Scientist: The binder covers a surface of the penicillinase repressor from Planctomycetia that takes in the N-terminal tail, a pair of strands, nearby loops and a helical patch. The binder is a nanobody, and we number each chain sequentially, without an antibody scheme.

The target sequence is: MPEIDIDVTDTELSVLEILWAHPEGIAVREIVLKLYGRHEHSLHGGVKSFLDRLLEKGLVAVDKSGFAHRFSAVLDRQEFVGLQLKKMAESHFGGSLAPMLLSLVDQVKLSEKQRASIEKIIKNIKD

The starting design is: QVQLQESGGGLEQPGGSLRLSCATSGVTSNAKLLGWYRQAPGKQRELVATFVNGRRKIYADFVEGRFTISRDNAKNTVYLQMNGLRPEDTAVYYCHARVFNWLDLDLSNYWGQGTQVTVSS

Computed backbone of the complex, before any changes:
């Protein structure tokens, strides 16, 4: 499998959203139907191209064992978002998640419940 | 930490069989990939077979139904059953894990030291 590349286009993200809804895998025809509401030969080629790019990025796996090839996401949505947040921290906060999180906490007004929840999470970090 | 230890490589005749084993430790439920790669002399390391998210089995096209990946969770071991061996299967076979780490929000790759498989021509 290639190294993970999380730089995706809006269209590639739309395909990933469909794959996250079908964790056991989904065929190209079904992806076309979910993206466009219909299936046409010309749409099949476009979706296959998006899937090929996602395969090259290591974000999608293909199971070729059945009659139709079935595509699935390698990362779930929260894992993908986690990598996006880490990339943002690298670009703007020196690669550290802690300053990024502290910046967000300083900017928002937290309820006492929200504050307690964050404090509990921080206490469970042992380093 | 994560440790991967291969065994079961050796010398075989064309058409023969080998079973590779990978003893794993420290591999969490967050393993996105757990399986086998190989590297032949002068070539890039390439996927052979892997579990994706502990469920779906993915095989490289060159496997052509000859190899089967399996696992025994009680023994923390992943296997590669290799049948119908060919001289082009000669390579070092590596156990591989790709793990998502929630603390770092990052993916890490772990490799064993490899086991040699040689198929005589």
């Amino acid at each position: 499998m290639p190294e993970i590349d999380i730089d995706v286009t809006d269209t590639e993200l739309s395909v990933l959203e469909i794959l996250w809804a079908h964790p056991e895998g989904i065929a190209v025809r079904e992806i076309v139907l979910k993206l466009y509401g219909r299936h046409e030969h010309s749409l099949h080629g476009g979706v296959k191209s998006f899937l090929d790019r996602l395969l090259e990025k290591g974000l999608v796996a293909v199971d070729k064992s059945g009659f139709a090839h079935r595509f699935s996401a390698v990362l779930d949505r929260q894992e993908f978002v986690g990598l996006q947040l880490k990339k943002m921290a690298e670009s703007h906060f020196g690669g550290s998640l802690a300053p990024m999180l502290l910046s967000l906490v300083d900017q928002v007004k937290l309820s006492e419940k929200q504050r307690a929840s964050i404090e509990k999470i921080i206490k469970n970090i042992k380093d | 930490q994560v440790q991967l230890q291969e065994s079961g490589g050796g010398l075989e005749q064309p058409g023969g069989s080998l079973r590779l084993s990978c003893a794993t430790s420290g591999v969490t439920s967050n393993a996105k990939l757990l399986g086998w790669y190989r590297q032949a002399p002068g070539k890039q390391r390439e996927l052979v077979a892997t579990f994706v998210n502990g469920r779906r089995k993915i095989y490289a096209d060159f496997v052509e139904g000859r190899f089967t990946i399996s696992r025994d969770n009680a023994k923390n071991t992943v296997y590669l059953q290799m049948n119908g061996l060919r001289p082009e299967d000669t390579a070092v076979y590596y156990c591989h894990a790709r793990v998502f780490n929630w603390l770092d929000l990052d993916l890490s790759n772990y490799w064993g030291q490899g086991t040699q498989v040689t198929v005589s021509s």

What holds them together?

Colleague: Every structure and outcome here is computed, with effects on binding inferred from modelled complexes rather than measured. The nanobody's CDR2 lies against the target's strands, while CDR3 covers the helical patch and reaches the tail. In the framework, Y37 hydrogen-bonds to the backbone of target M1, and D61 forms a salt bridge with target K64. Each trial mutates the template, our best design so far, and is compared with it.

Scientist: What happens with N53I and D106W?

Colleague: They are predicted to destabilize the complex severely. In the template, CDR2's N53 hydrogen-bonds to the backbone of target V74, which an isoleucine side chain cannot do. CDR3's D106 only grazes target L83, and tryptophan adds much bulk there. The variant has no reliable pose, so either could be responsible.

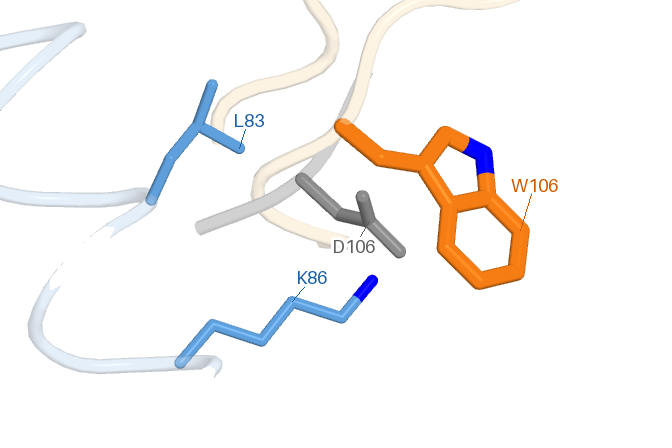
D106W is shown near target L83 and K86, with the old side chain gray, the new one orange and target residues blue. The close-ups each come from a single predicted structure, whose polar contacts are dashed; the discussion ignores those that don't recur across predictions.

Scientist: And K32S with F100W?

Colleague: The modelled interface deteriorates. CDR1's K32 lies against target V74, L75 and E79, forming a salt bridge with E79. Serine loses that bridge and hardly reaches the other residues. In CDR3, W100 keeps phenylalanine's contacts with target E79 and L83 and adds G82. CDR2 gains some packing, but the binder's R98 loses its hydrogen bond to target P2, and W102 leaves E79. A weaker hold around E79 is a plausible cause.

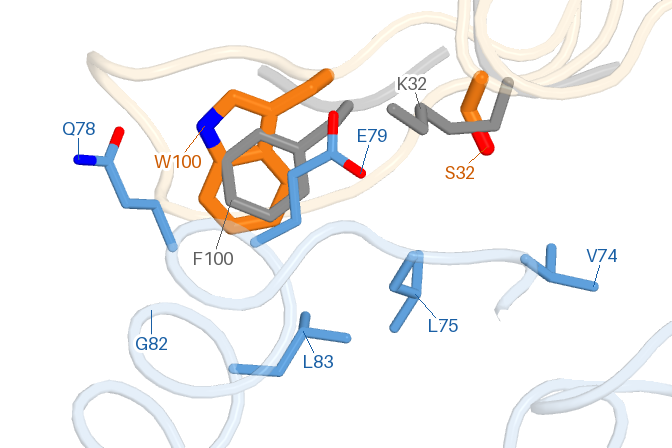
F100W and K32S are shown with target V74, L75, E79, G82 and L83.

Scientist: How does V52Y with N109P fare?

Colleague: This pair is predicted to be very damaging, and no dependable pose emerges. CDR2's V52 rests on target A61, where tyrosine may not fit. N109 only brushes target E3, but proline could distort the CDR3 backbone.

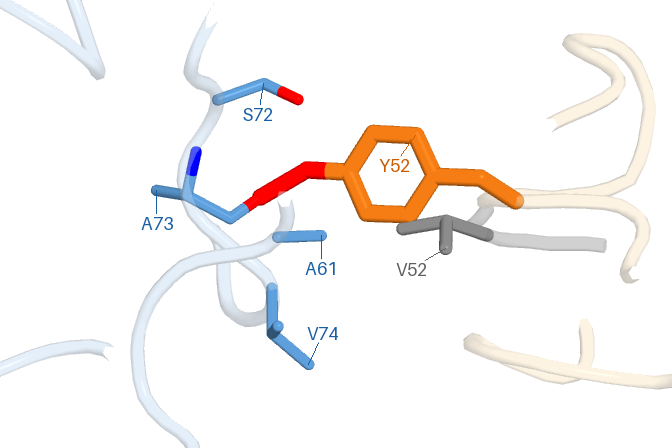
V52Y is shown beside target A61, S72, A73 and V74.

Scientist: What about R55G and L105S?

Colleague: Binding is predicted to weaken greatly. CDR3's L105 packs against target G82 and L97, nonpolar contact that a small, polar serine would struggle to supply. R55 scarcely meets target E24, though glycine might loosen CDR2. With the variant's placement uncertain, both explanations are inferences.

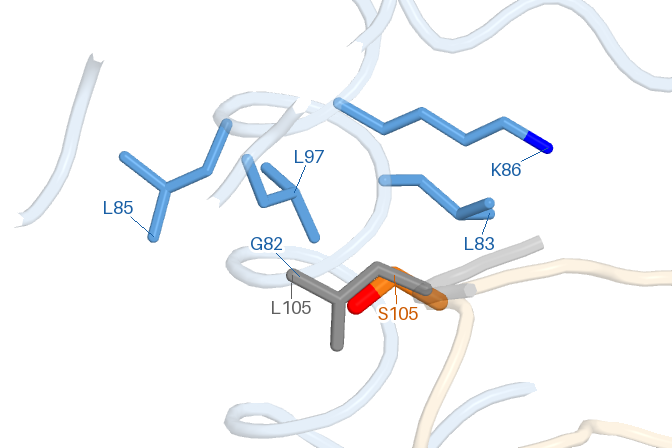
L105S is shown among target G82, L83, K86 and L97.

Scientist: Suppose the mutations are R55K and F100K.

Colleague: They are predicted to be highly harmful, leaving no credible pose. R55K preserves the charge at a marginal contact, so I suspect F100K more. It replaces a ring lying on target E79 and L83 with a flexible, charged chain that suits the leucine poorly.

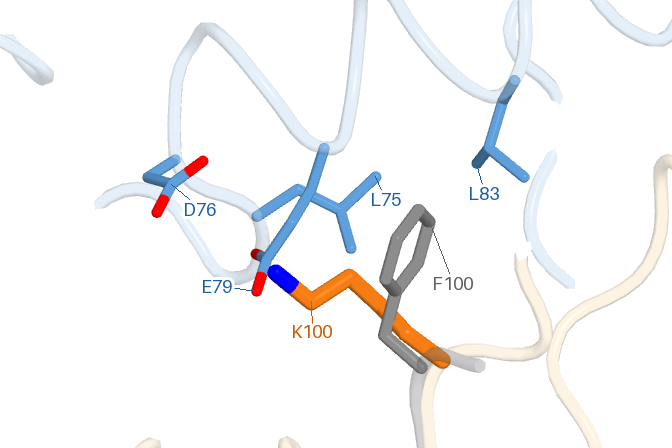
F100K, laid onto the template's pose, is shown with target L75, E79 and L83.

Scientist: What do I58Y and W102K do?

Colleague: The modelled interface deteriorates sharply. CDR2's I58 sits on target A61 and D63, and tyrosine could crowd that strand. CDR3's W102 covers target Q78 and E79 with a broad face that lysine lacks. No convincing arrangement is found to separate these effects.

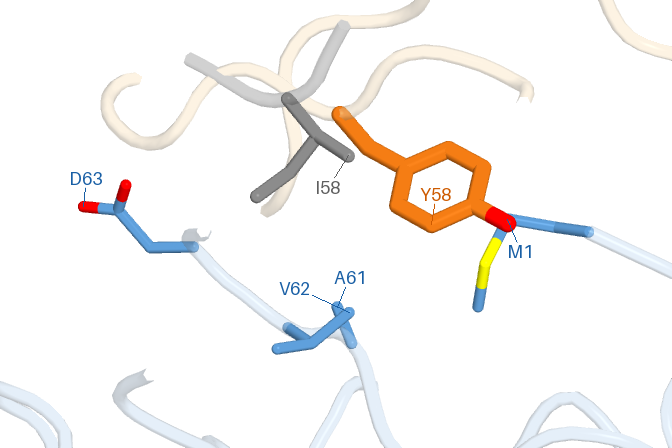
I58Y is shown next to target A61, V62 and D63.

Scientist: And D104E with N109R, both in CDR3?

Colleague: They are predicted to be tolerated, with no clear gain. Residue 104 hydrogen-bonds to target K86 through its own backbone, so the bond survives the longer side chain. R109 turns a glancing contact with target E3 into a salt bridge, while the binder's R98 loses its bond to the P2 backbone. These changes may cancel, and neither mutation is kept.

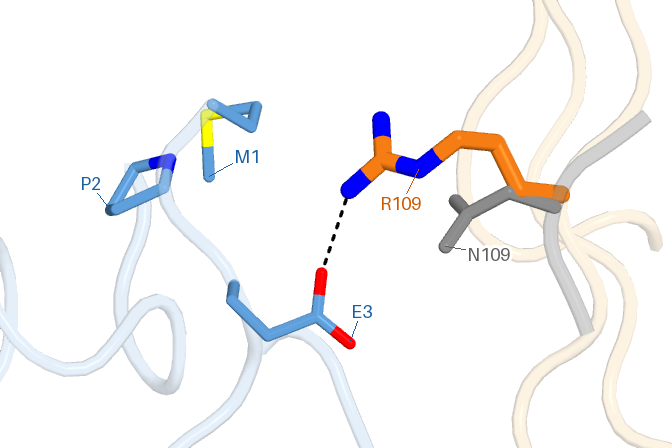
N109R is shown by target M1, P2 and E3.

Scientist: Where do L33K and L105M take us?

Colleague: To a complex predicted to be far less stable, with no trustworthy pose. CDR1's L33 packs against target M1, so lysine puts a charge at a greasy contact. Methionine keeps position 105 nonpolar, though it may fit target G82 and L97 differently. Chemistry points more toward L33K, but the pairing cannot settle it.

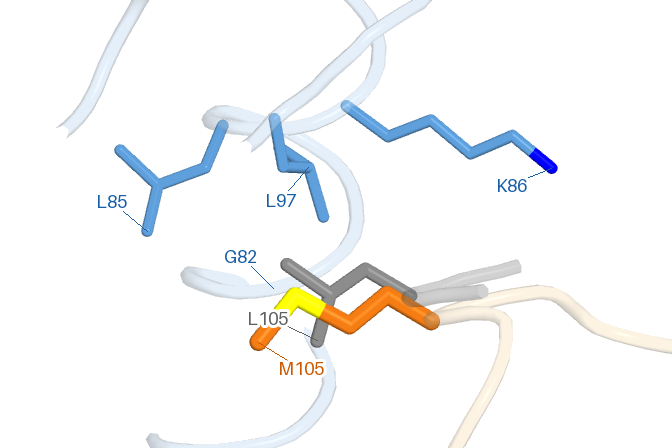
L105M is shown with target G82, L85, K86 and L97.

Scientist: How about F100N with L105E?

Colleague: Together they are predicted to weaken binding drastically. The binder's F100 and L105 provide hydrophobic cover for target L83 and L97, respectively. An amide and a carboxylate would be costly to bury there, which may be why the variant finds no settled position.

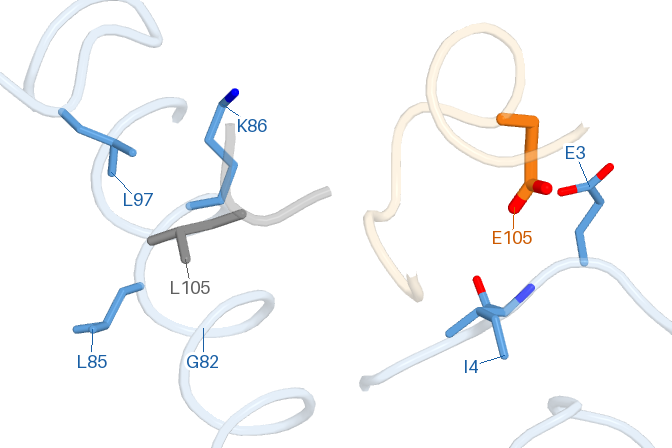
L105E, laid onto the template's pose, is shown near target G82, L85, K86 and L97.

Scientist: What comes of R56K and L107Y?

Colleague: The pair is predicted to be severely damaging. CDR2's R56 hydrogen-bonds to the backbone of target E24 and forms a salt bridge with D63, though it also sits near the like-charged R70. Lysine keeps the charge with different geometry. CDR3's L107 nestles against target I4 and L75, where tyrosine may be too large. The variant yields no reliable pose to check either idea.

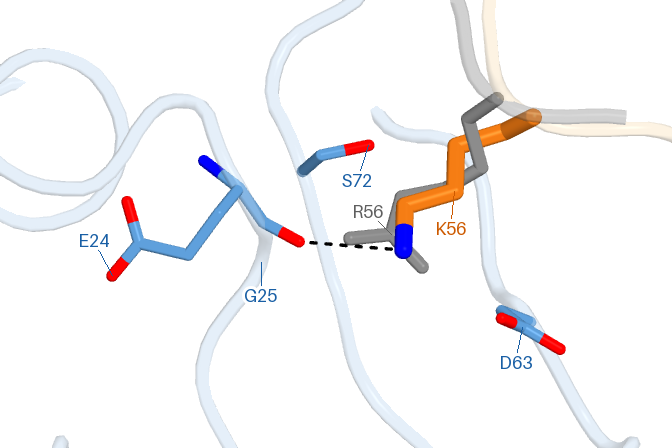
R56K is shown with target E24, G25, D63 and S72.

Scientist: And R98K with F100M?

Colleague: They are predicted to destabilize the complex. CDR3's R98 hydrogen-bonds to the backbone of target M1 and P2, whereas lysine only rests against I4. M100 still meets target E79 and L83. The lost bonds are the likelier cost, suggesting that arginine's branched head matters beyond its charge.

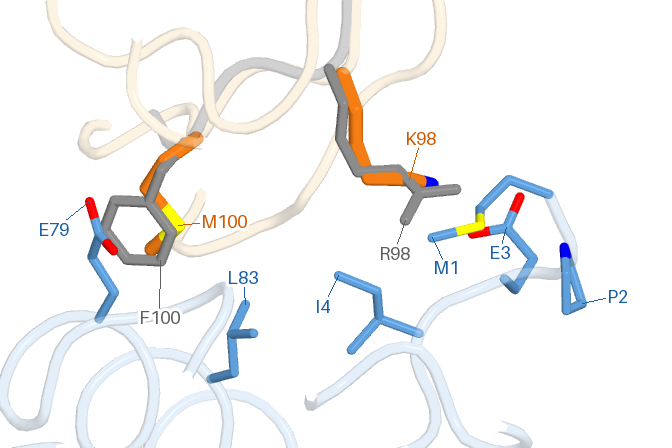
R98K and F100M are shown with target M1, P2, I4, E79 and L83.

Scientist: What is the result of I58V and N109S?

Colleague: They are predicted to be harmless, leaving things about level. The shorter V58 gives up packing on target A61 and D63 and just skims A61 and V62. S109 loses the faint contact with target E3. Those contacts appear dispensable, and the starting design remains the template.

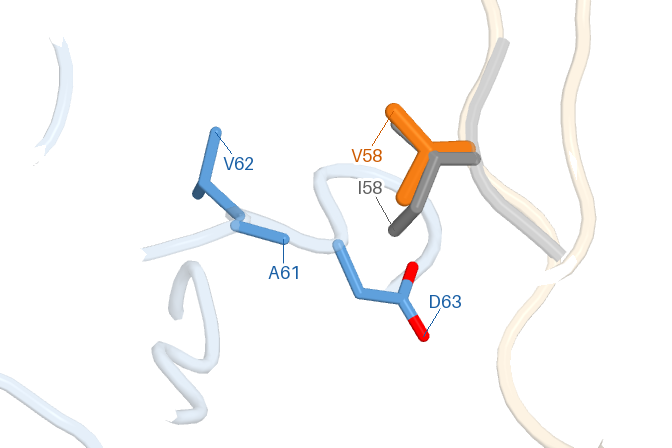
I58V is shown beside target A61, V62 and D63.

Scientist: How do R56L and D106S fare?

Colleague: The modelled interface improves, and this variant becomes the template. L56 still packs against target D63, but gives up the salt bridge and the hydrogen bond to E24. It also removes the positive charge near target R70, and the binder's V52 gains contact with target V74. S106 grazes target L83 much as aspartate did. Relief of repulsion may outweigh the lost bonds, although D106S could contribute.

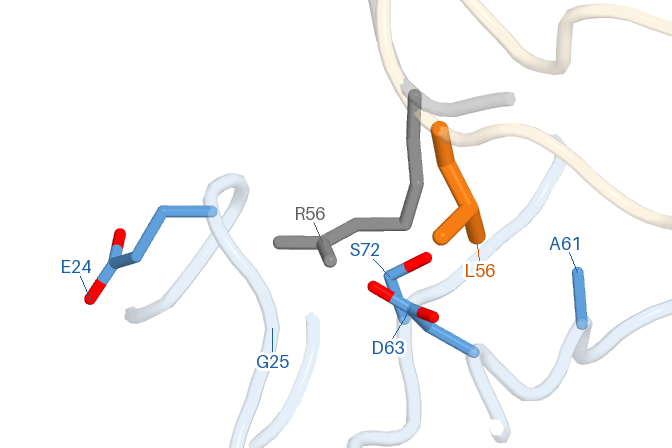
R56L is shown with target E24, A61, D63 and S72.

Scientist: On that template, what about F100K and L107W?

Colleague: They are predicted to be very harmful, and the pose becomes unreliable. Lysine again removes the ring from target E79 and L83, while tryptophan may overfill the space by target I4 and L75. Either could be enough.

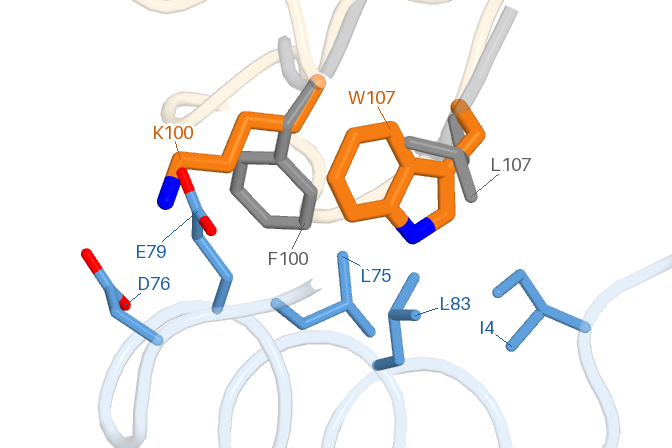
L107W and F100K, laid onto the template's pose, are shown with target I4, L75, E79 and L83.

Scientist: And L56K with L107W?

Colleague: Predicted binding weakens dramatically, again without a credible pose. Lysine replaces leucine's packing on target D63 and could bring positive charge back near R70. Every aromatic substitution at the binder's L107 has accompanied a large loss, which suggests tight space by target I4 and L75, though each came with another mutation.

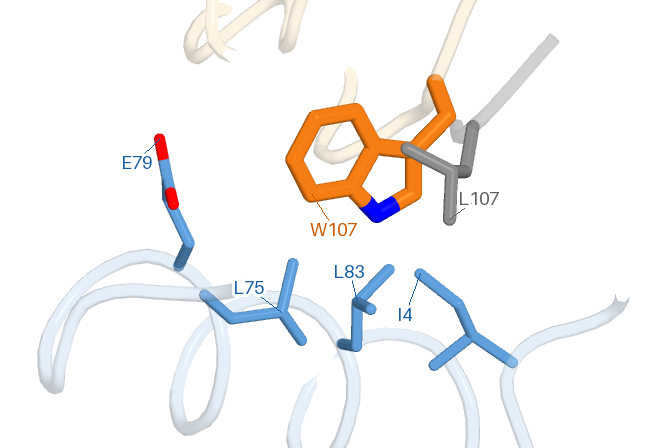
L107W is shown near target I4, L75, E79 and L83.

Scientist: What happens with L33I and I58V?

Colleague: The pair is predicted to be advantageous, and both mutations enter the template. I33 keeps the nonpolar contact with target M1. V58 eases off target A61, touching it and V62 only lightly, while the binder's L56 gains packing on target S72. I58V was in a neutral pair earlier, but on another template, so L33I cannot take sole credit. The contacts don't clearly explain the gain.

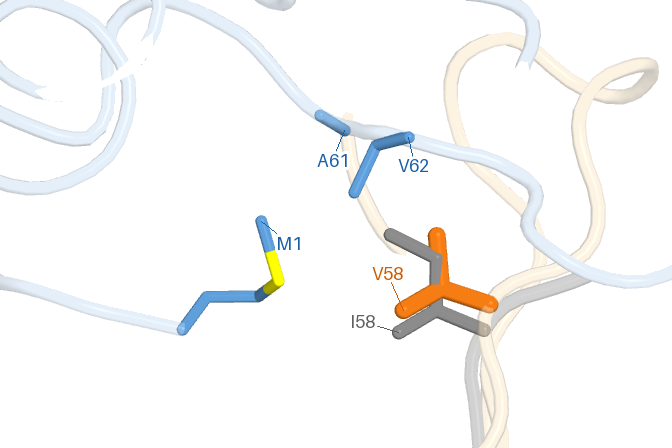
I58V is shown with target M1, A61 and V62.

Scientist: And L105I with S106D?

Colleague: They are predicted to stabilize the complex, so both are carried forward. I105 retains leucine's contacts with target G82 and L97, adds L83 and K86, and hydrogen-bonds to K86 through its backbone. Position 106 returns to the original aspartate, lightly touching target L83 and K86. The binder's L56 loses its contact with S72. Fuller packing at 105 probably helps, and aspartate's charge may also suit K86.

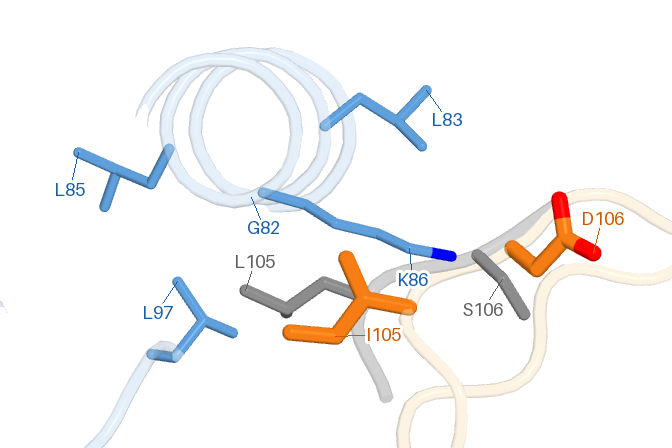
L105I and S106D are shown among target G82, L83, K86 and L97.

Scientist: What do L56Y and F100S do?

Colleague: The modelled interface deteriorates badly, with no dependable pose. The binder's L56 lies along target A61, V62 and D63, where tyrosine may be too bulky. Serine at 100 would leave target E79 and L83 largely uncovered. The template stays as it is.

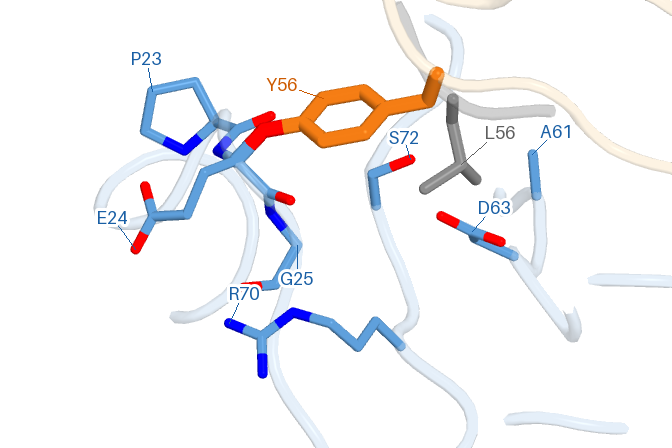
L56Y is shown near target E24, A61, D63, R70 and S72.

Scientist: Which design is best overall?

Colleague: The one carrying L33I, R56L, I58V and L105I. Its interface is modelled with confidence, and it is predicted to bind far better than the start.

Its sequence is: QVQLQESGGGLEQPGGSLRLSCATSGVTSNAKILGWYRQAPGKQRELVATFVNGRLKVYADFVEGRFTISRDNAKNTVYLQMNGLRPEDTAVYYCHARVFNWLDIDLSNYWGQGTQVTVSS

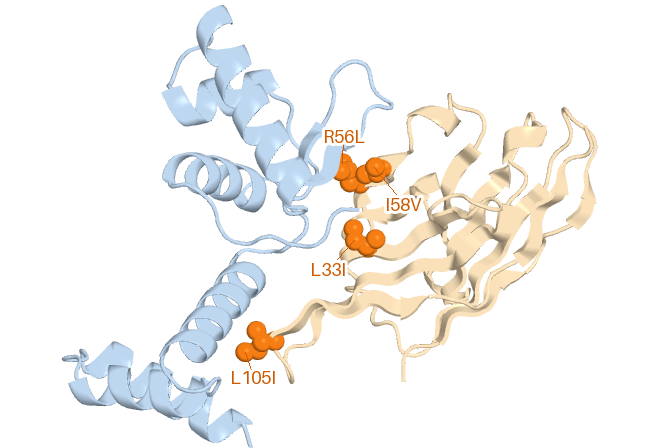
The final complex is shown with the target pale blue, the binder pale orange and side chains that differ from the start as orange spheres.

Scientist: So what does this target want from a binder?

Colleague: The predictions favor fitted nonpolar side chains supported by polar anchors. On the helical patch, that means the binder's F100 over target E79 and L83, W102 over Q78 and E79, and I105 against G82, L83, K86 and L97. They favor moderate aliphatic residues elsewhere: I33 on target M1, L107 by target I4 and L75, and V52, L56 and V58 along the strands.

The anchors to preserve are the binder's K32 for target E79, D61 for target K64, and Y37, N53 and R98 for the target's backbone. Positions 104 and 109 appear more forgiving.

Mutations came in pairs, so individual blame is tentative, but the predictions argue against polar or charged residues at 33, 100 and 105, lysine at 56, 98 or 102, and bulky aromatics at 52, 56, 58, 106 and 107.